Side-chain preferences of a nanobody designed against a bacterial isomerase

The target was 5-carboxymethyl-2-hydroxymuconate Delta-isomerase, an enzyme from Pseudomonadota. The site lay mainly on two helical stretches, one early in the chain and one later, which together presented acidic and amide side chains interspersed with small hydrophobic patches.

The target sequence was: MPHLTLEFSDNILEKENLSVLFQQCHELLAQTLPTQISGCKSRALEYKNFYIGDGGTMNAFVHADLKVLPGRPEDLLINAGENIMEILKSHFTESRSKLQLQITLEISALEKTYFKFAG

The starting nanobody (VHH) sequence was: DVQLVESGGGLVQPGGSLRLSCAASGDISGFIVTGWYRQAPGKQRELVATINRKGIVVYADSVKGRFTISRDNAKNTVYLQMNSLRPEDTAVYYCNAFDLYPGKRSGLYWGQGTLVTVSS

Structure prediction before any mutation:
Amino acid sequence: MPHLTLEFSDNILEKENLSVLFQQCHELLAQTLPTQISGCKSRALEYKNFYIGDGGTMNAFVHADLKVLPGRPEDLLINAGENIMEILKSHFTESRSKLQLQITLEISALEKTYFKFAG
Amino acid sequence: DVQLVESGGGLVQPGGSLRLSCAASGDISGFIVTGWYRQAPGKQRELVATINRKGIVVYADSVKGRFTISRDNAKNTVYLQMNSLRPEDTAVYYCNAFDLYPGKRSGLYWGQGTLVTVSS
């Protein structure tokens, strides 16, 4: 049951195509992890109030937090993370060229006490 | 658009070897990830081996030590060397690539498949 949260500073340029970004992430996760697209859920948070490093006006961030079911082998998680990072880098091409953008990704396990209803 | 064409499937005896090829119509050096999947009769399609843009390789546990994925960027081709073949390796083998193109929502591309039969 992957949960993907994308957080970014509001000076990021590529905000209009997030549904495309999320679809591509879901496709990749279903190819590289034991999961189905129907179990993937993504959301974004835009931050208007932010401060990065020395506070330079060109500083920007995109941070992705991916939570997956526990027990996935670490080599699968590393592979998924590298591939998701390539999607993020591709999506934010203009921001990478015009800003001092840092893109980070963290992968963690969902708690073993986890509840789901689908109805 | 990306076209993927598999070749090299066939009938082989247990313990034998085959080399599958996947020729791409585009530049494979740009693919985020490419690899091989297989589907046996009555089963779901499963990952066999993938290689990403950085050269990181993943294998299914059932094929580790027997199969080797590689790519030749100059020939736009991904290979699967299959050694020590077993009857349970019998399946249709599909080439897959994932990459991003402007105006396309999906990043997935599949070949049509090549049949590998391992039987005495």
């Amino acid at each position: 049951m992957p949960h993907l949260t994308l957080e970014f500073s509001d000076n990021i340029l590529e905000k209009e195509n997030l549904s495309v970004l999320f679809q591509q992430c879901h496709e990749l996760l279903a190819q590289t992890l034991p999961t189905q697209i129907s179990g993937c859920k993504s959301r974004a948070l835009e931050y208007k109030n932010f401060y990065i490093g020395d506070g330079g006006t060109m500083n920007a961030f995109v941070h992705a937090d991916l939570k997956v079911l526990p027990g996935r082998p670490e080599d699968l998680l590393i592979n998924a993370g590298e591939n998701i990072m390539e999607i993020l880098k591709s999506h934010f091409t203009e921001s990478r060229s015009k800003l001092q953008l840092q893109i980070t990704l963290e992968i963690s396990a969902l708690e073993k006490t986890y509840f789901k209803f689908a109805g | 658009d990306v076209q993927l064409v598999e070749s090299g499937g066939g009938l082989v005896q247990p313990g034998g070897s085959l080399r599958l090829s996947c020729a791409a119509s585009g530049d494979i050096s740009g693919f985020i990830v490419t690899g091989w999947y297989r589907q046996a009769p009555g089963k779901q399609r499963e990952l066999v081996a993938t290689i990403n843009r950085k050269g990181i390789v993943v294998y299914a546990d059932s094929v580790k030590g027997r199969f080797t994925i590689s790519r030749d960027n100059a020939k736009n081709t991904v290979y699967l060397q299959m050694n020590s073949l077993r009857p349970e390796d019998t399946a249709v083998y599909y080439c897959n690539a994932f990459d991003l193109y402007p105006g396309k929502r999906s990043g997935l591309y599949w070949g049509q498949g090549t049949l590998v039969t391992v039987s005495s």

Residues were numbered sequentially along each chain, without an antibody numbering scheme. All structures and binding outcomes described here were computational estimates, and none was measured.

In the starting complex, the binder's CDR3 loop lay along the early helix, from target V20 to Q31, and reached across to target I87. Framework residues Y37 and W110 also met target Q31, while CDR1 and CDR2 faced the later helix, from target L76 to E86. At each step, a script made replacements in the best design so far, termed the template, and they were carried forward only if the prediction improved.

The first step, V58N+L100V, lowered predicted affinity. In CDR2, N58 still touched target L76 but no longer N79, and in CDR3 the shorter V100 kept target Q24 but lost I87. The backbone hydrogen bond from binder R105 to target Q24 also disappeared. Thinner contact on both helices may have been responsible, though neither replacement could be blamed individually.

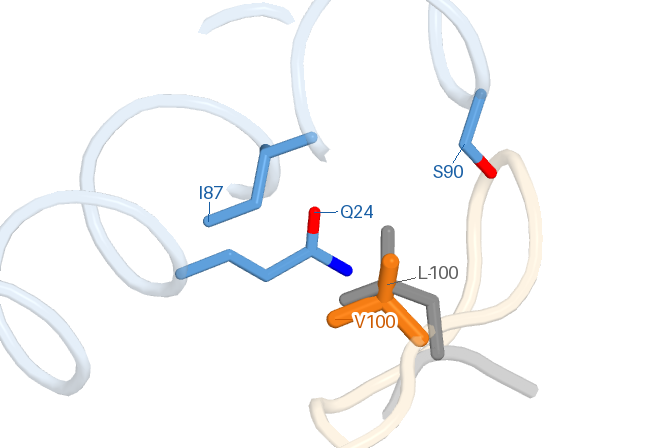
L100V is shown with target Q24, I87 and S90, with the old side chain in gray, the new one in orange and the target residues in blue. The close-ups each come from a single predicted structure, whose polar contacts are dashed; only those that persist from model to model count as bonds in the text.

With S106P+L108N, both in CDR3, the model judged binding less likely. Proline exchanged the serine's hydrogen bond to target E27 for contact with V20 and Q24, while asparagine exchanged the leucine's packing against target E27 and Q31 for a hydrogen bond to Q31. Framework L47 gained contact with target T32, but binder R105 and G107 lost their backbone bonds to the helix, suggesting that the loop sat less securely in this setting.

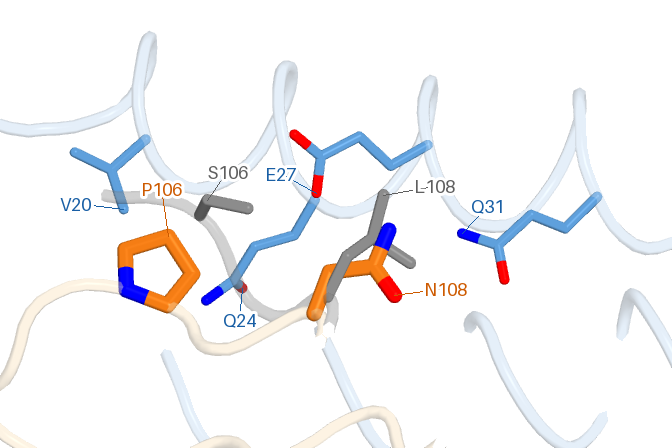
S106P+L108N is shown near target V20, Q24, E27 and Q31, with the old binder superimposed on the new pose.

The CDR2 pair I56T+V58N raised predicted affinity and became the template. Where I56 had simply rested against target E82, threonine hydrogen-bonded to it and touched N79. Binder N52 also gained a bond to target E82, although binder K54 lost its salt bridge there. N58 only grazed the target, so the new hydrogen bonding around the carboxylate was the more plausible source of the gain, but T56 was not tested alone.

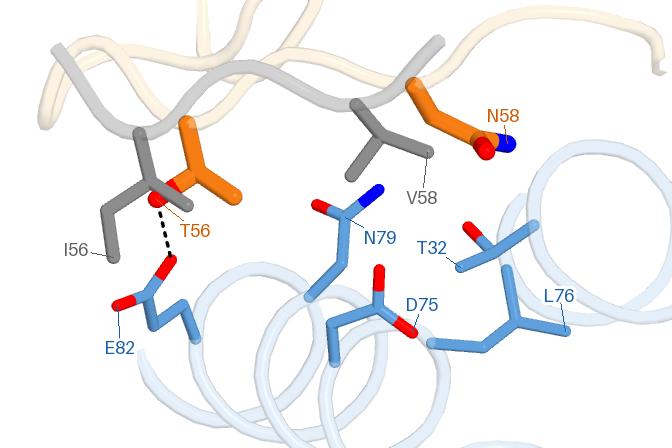
I56T+V58N is shown with target T32, D75, L76, N79 and E82.

G107Y, in CDR3, left predicted affinity lower. The glycine backbone had hydrogen-bonded to target E27, whereas tyrosine found no stable partner, and binder R105 lost contacts with target S19, V20 and Q23. A bulky residue probably suited this part of the loop less well than glycine, which permits unusual backbone angles.

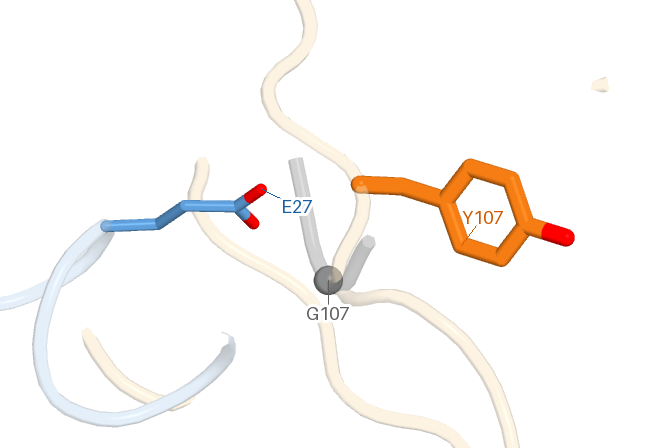
G107Y is shown beside target E27.

F98L+R105P made binding far less likely, by the model. In the template's CDR3, F98 had covered target Q24, L28 and I87, and R105 had hydrogen-bonded to target S19, Q23 and Q24. The variant could not be placed reliably, so its contacts were unknown. Loss of the aromatic ring, loss of the arginine's hydrogen-bond donors, or both could have contributed.

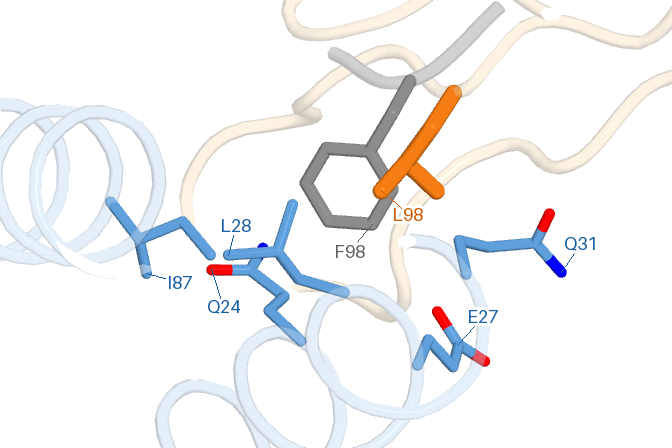
F98L is shown with target Q24, E27, L28, Q31 and I87.

With L100N, predicted affinity fell steeply. Leucine had lain against target Q24 and I87, whereas asparagine left both and bonded to S90, and binder R105 again lost contacts on the early helix. Since the two side chains are similar in size, the result pointed to a need for nonpolar character at this position.

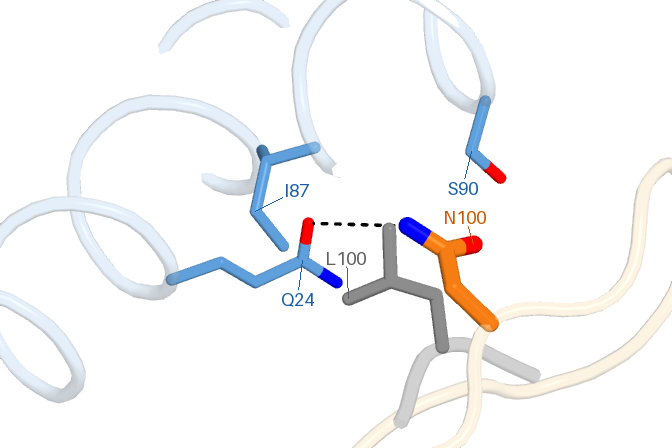
L100N is shown among target Q24, I87 and S90.

N96S, at the base of CDR3, left predicted affinity essentially unchanged and was not retained. The shorter serine gave up a hydrogen bond to target Q31, while binder F98 gained contact with target E27. The bond appeared dispensable, perhaps because other binder residues still surrounded that glutamine.

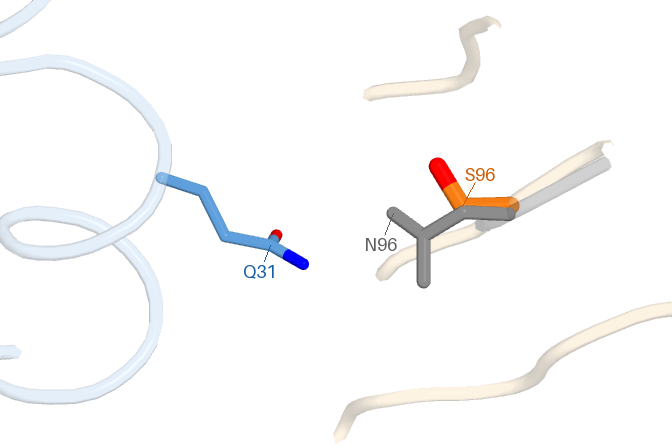
N96S is shown beside target Q31.

After R53Y in CDR2, the model rated the design much less likely to bind. Tyrosine stayed against target E86 and bonded to the backbone of E82, but it could not reproduce the arginine's salt bridge to E86. Losing that charge pair was the simplest explanation, although contacts also shifted around binder Y37, F98 and R105.

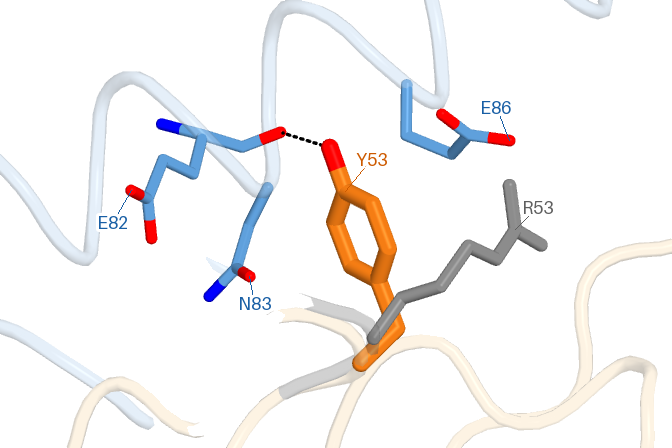
R53Y is shown with target E82, N83 and E86.

F98L+L108Q gave a much lower predicted affinity. It removed the ring lying over target L28 and I87 together with the leucine against target E27 and Q31. No dependable binding geometry emerged, so new contacts could not explain the result, but F98L had now featured in two large losses.

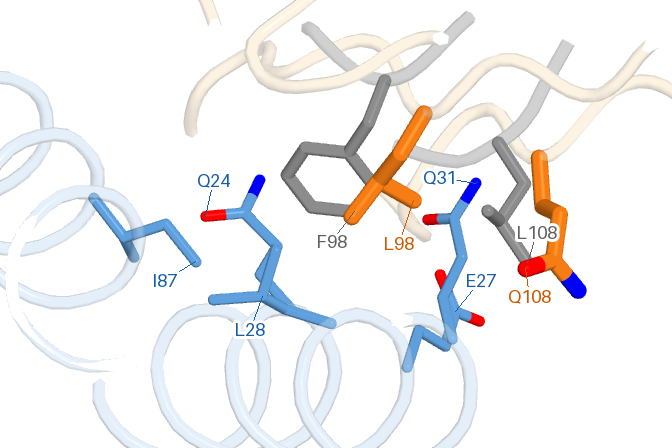
F98L+L108Q is shown with target Q24, E27, L28, Q31 and I87.

L100V, this time alone, increased predicted affinity and was carried forward. Valine touched target Q24 and I87 just as leucine had, so the contacts did not account for the gain; a compact, less flexible nonpolar side chain may simply have fitted better. The same replacement had lost target I87 in the first step, when binder T56 was absent, which suggested that its effect depended on the rest of the binder.

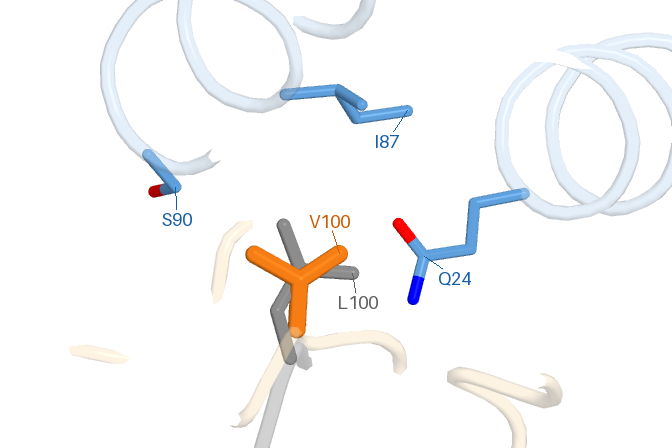
L100V is shown against target Q24, I87 and S90.

R105G reduced the modelled likelihood of binding. Glycine preserved the backbone bond to target Q24 but had no side chain to reach V20 or Q23. The loop's other contacts shifted as well, with binder Y101 bonding to target Q24 in place of binder K104. The lost arginine contacts, or added flexibility in CDR3, may have caused the decline.

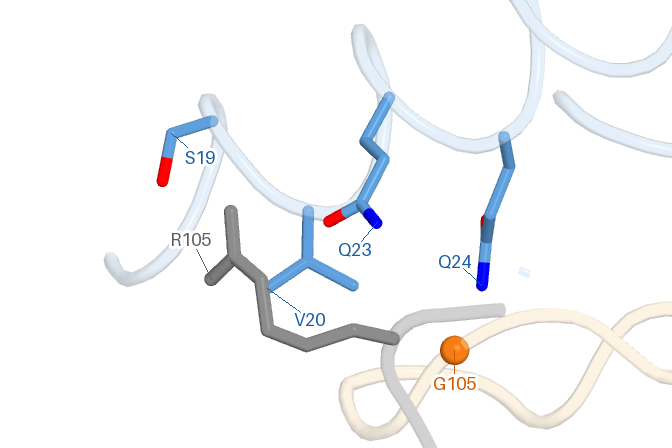
R105G is shown with target S19, V20, Q23 and Q24.

V33N+F98I brought a large drop in predicted affinity. In CDR1, N33 formed hydrogen bonds to target N79 and N83, where valine had only touched N83. I98 kept target L28 and reached Q31 but lost Q24 and I87, and binder S106 and G107 both released target E27. The result fitted a preference for phenylalanine at position 98, although V33N could have shared the responsibility.

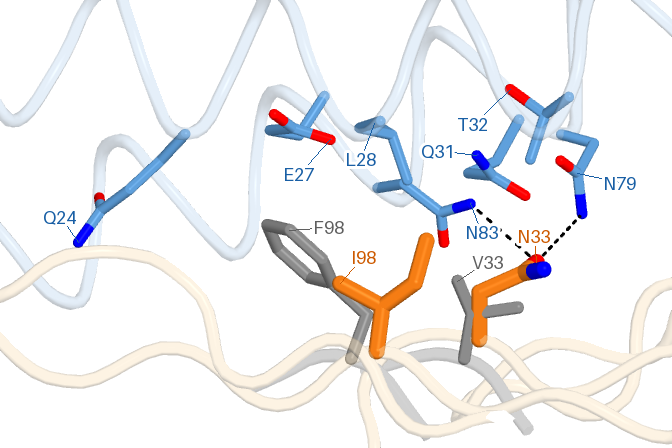
V33N+F98I is shown with target residues including Q24, L28, Q31, N79 and N83.

L108N alone made the design more likely to bind, by the model, and entered the template. Leucine had leaned on target E27 and Q31, both polar, whereas asparagine hydrogen-bonded to Q31, plausibly a better chemical match. Binder Y101 also gained a backbone bond to target Q24. The improvement came even though binder F98 lost target Q24 and I87 and binder R105 lost target V20, so those contacts seemed not to be essential.

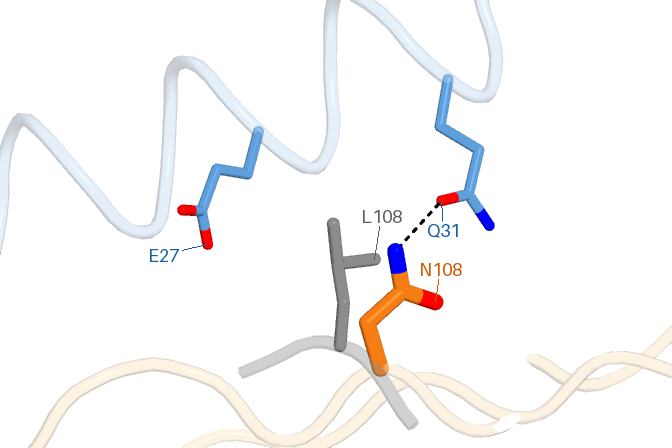
L108N is shown beside target E27 and Q31.

For F98L+S106D, predicted affinity was far lower. L98 retained target L28 but not E27, D106 lost the serine's bond to target E27, and binder Y37 lost a bond to target Q31. Placing an aspartate near a glutamate may have added charge repulsion to the cost of removing the ring.

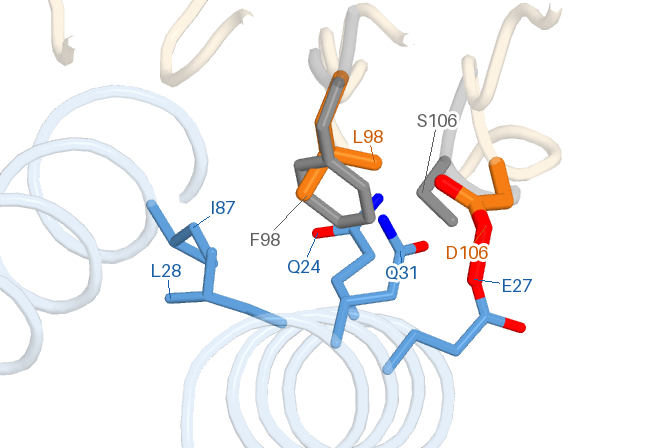
F98L+S106D is shown with target Q24, E27, L28, Q31 and I87.

I32L+N108Q sharply reduced the predicted chance of binding. In CDR1, L32 met the same target residues as isoleucine, namely N83, E86 and I87, and binder Q108 still bonded to target Q31. The contacts thus offered no explanation, though side-chain branching or length may have mattered at one or both positions.

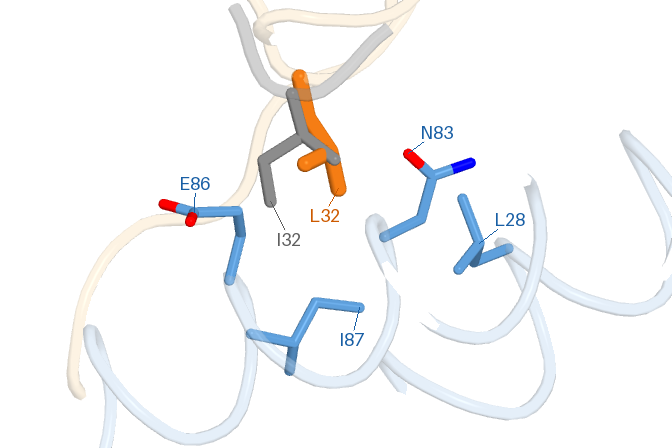
I32L is shown with target L28, N83, E86 and I87.

With F98L+G103T, the design was far less likely to bind, by the model. Binder F98 had rested on target E27 and L28, while G103, also in CDR3, had only brushed target N17 and V20. The variant's placement was too uncertain for contacts to be assigned. Removal of the ring was again the common factor, although threonine might also have disturbed a turn in the loop.

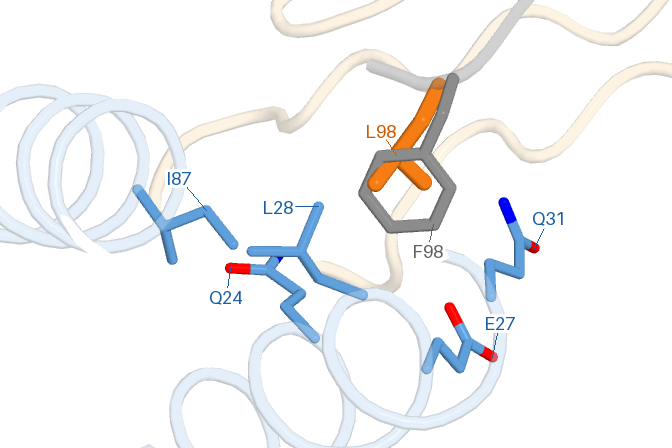
F98L is shown with target Q24, E27, L28, Q31 and I87.

N58L+S106P produced a higher predicted affinity and was adopted. Where N58 had only skimmed the later helix, leucine settled against target D75, L76 and N79, and framework K64 gained a salt bridge to target D75. Proline traded the serine's hydrogen bond for close contact with target Q23, Q24 and E27. Fuller packing on both helices was a reasonable explanation, but the two effects were not separated, and S106P had earlier been part of a loss on a different template.

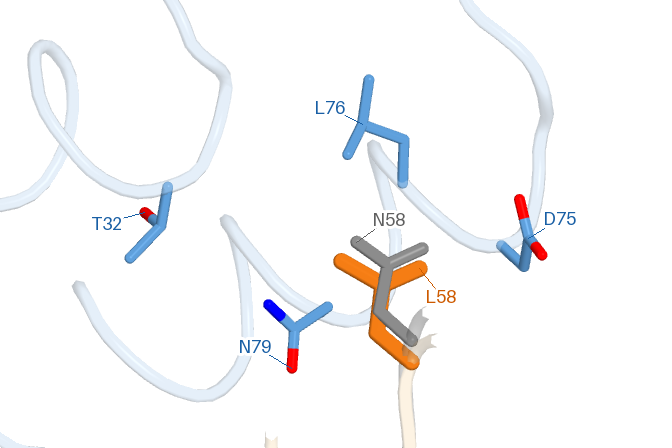
N58L is shown with target T32, D75, L76 and N79.

K104R, in CDR3, lowered predicted affinity. The lysine backbone had hydrogen-bonded to target Q24, whereas arginine made no lasting contact, and binder V100 moved off target Q24 and I87 onto S90. Because the charge was preserved, a shift in the loop's position seemed the likelier cause.

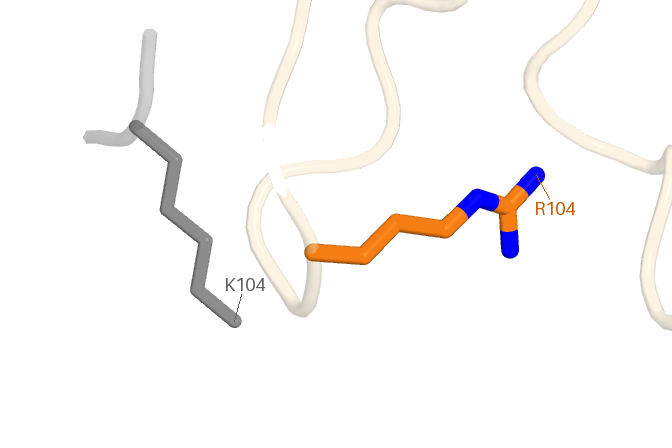
K104R is shown with the old binder superimposed on the new pose and no target residue near enough to be drawn.

The best design overall was therefore the one obtained with N58L+S106P. It differed from the start by I56T+V58L+L100V+S106P+L108N, its predicted affinity was far higher, and its interface was modelled with confidence.

Its sequence was: DVQLVESGGGLVQPGGSLRLSCAASGDISGFIVTGWYRQAPGKQRELVATINRKGTVLYADSVKGRFTISRDNAKNTVYLQMNSLRPEDTAVYYCNAFDVYPGKRPGNYWGQGTLVTVSS

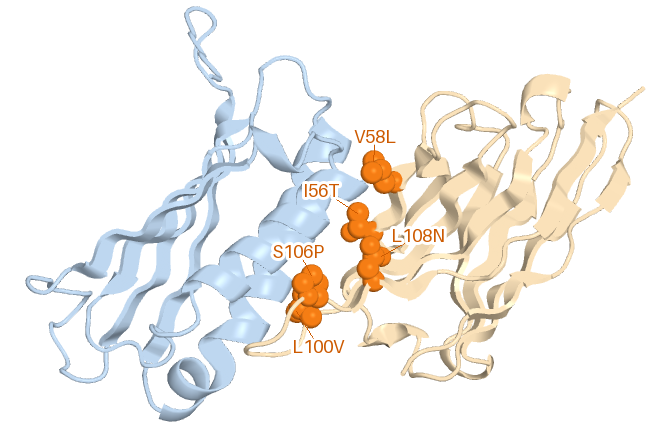
The whole final complex is shown with the target in pale blue, the binder in pale orange and the side chains that differ from the start as orange spheres.

Along the early helix, the predictions favored phenylalanine at binder position 98, over target E27 and L28; every variant lacking it fared far worse, though it was never replaced alone. They also favored a compact nonpolar residue at 100, between target Q24 and I87, and a short amide at 108 to bond with target Q31, which framework Y37 and W110 also engaged. Binder K104, R105 and G107 were best retained, while proline at 106 suited the later template.

Along the later helix, the predictions favored arginine at binder position 53 against target E86 and, on the evidence of paired replacements, a small hydroxyl side chain at 56 for target E82 and leucine at 58 beside target L76. They disfavored a polar residue at 100, bulk at 107 and loss of the positive charge at 53. Aspartate at 106, glutamine at 108, leucine at 32 and asparagine at 33 also warranted caution, although each appeared only alongside another replacement.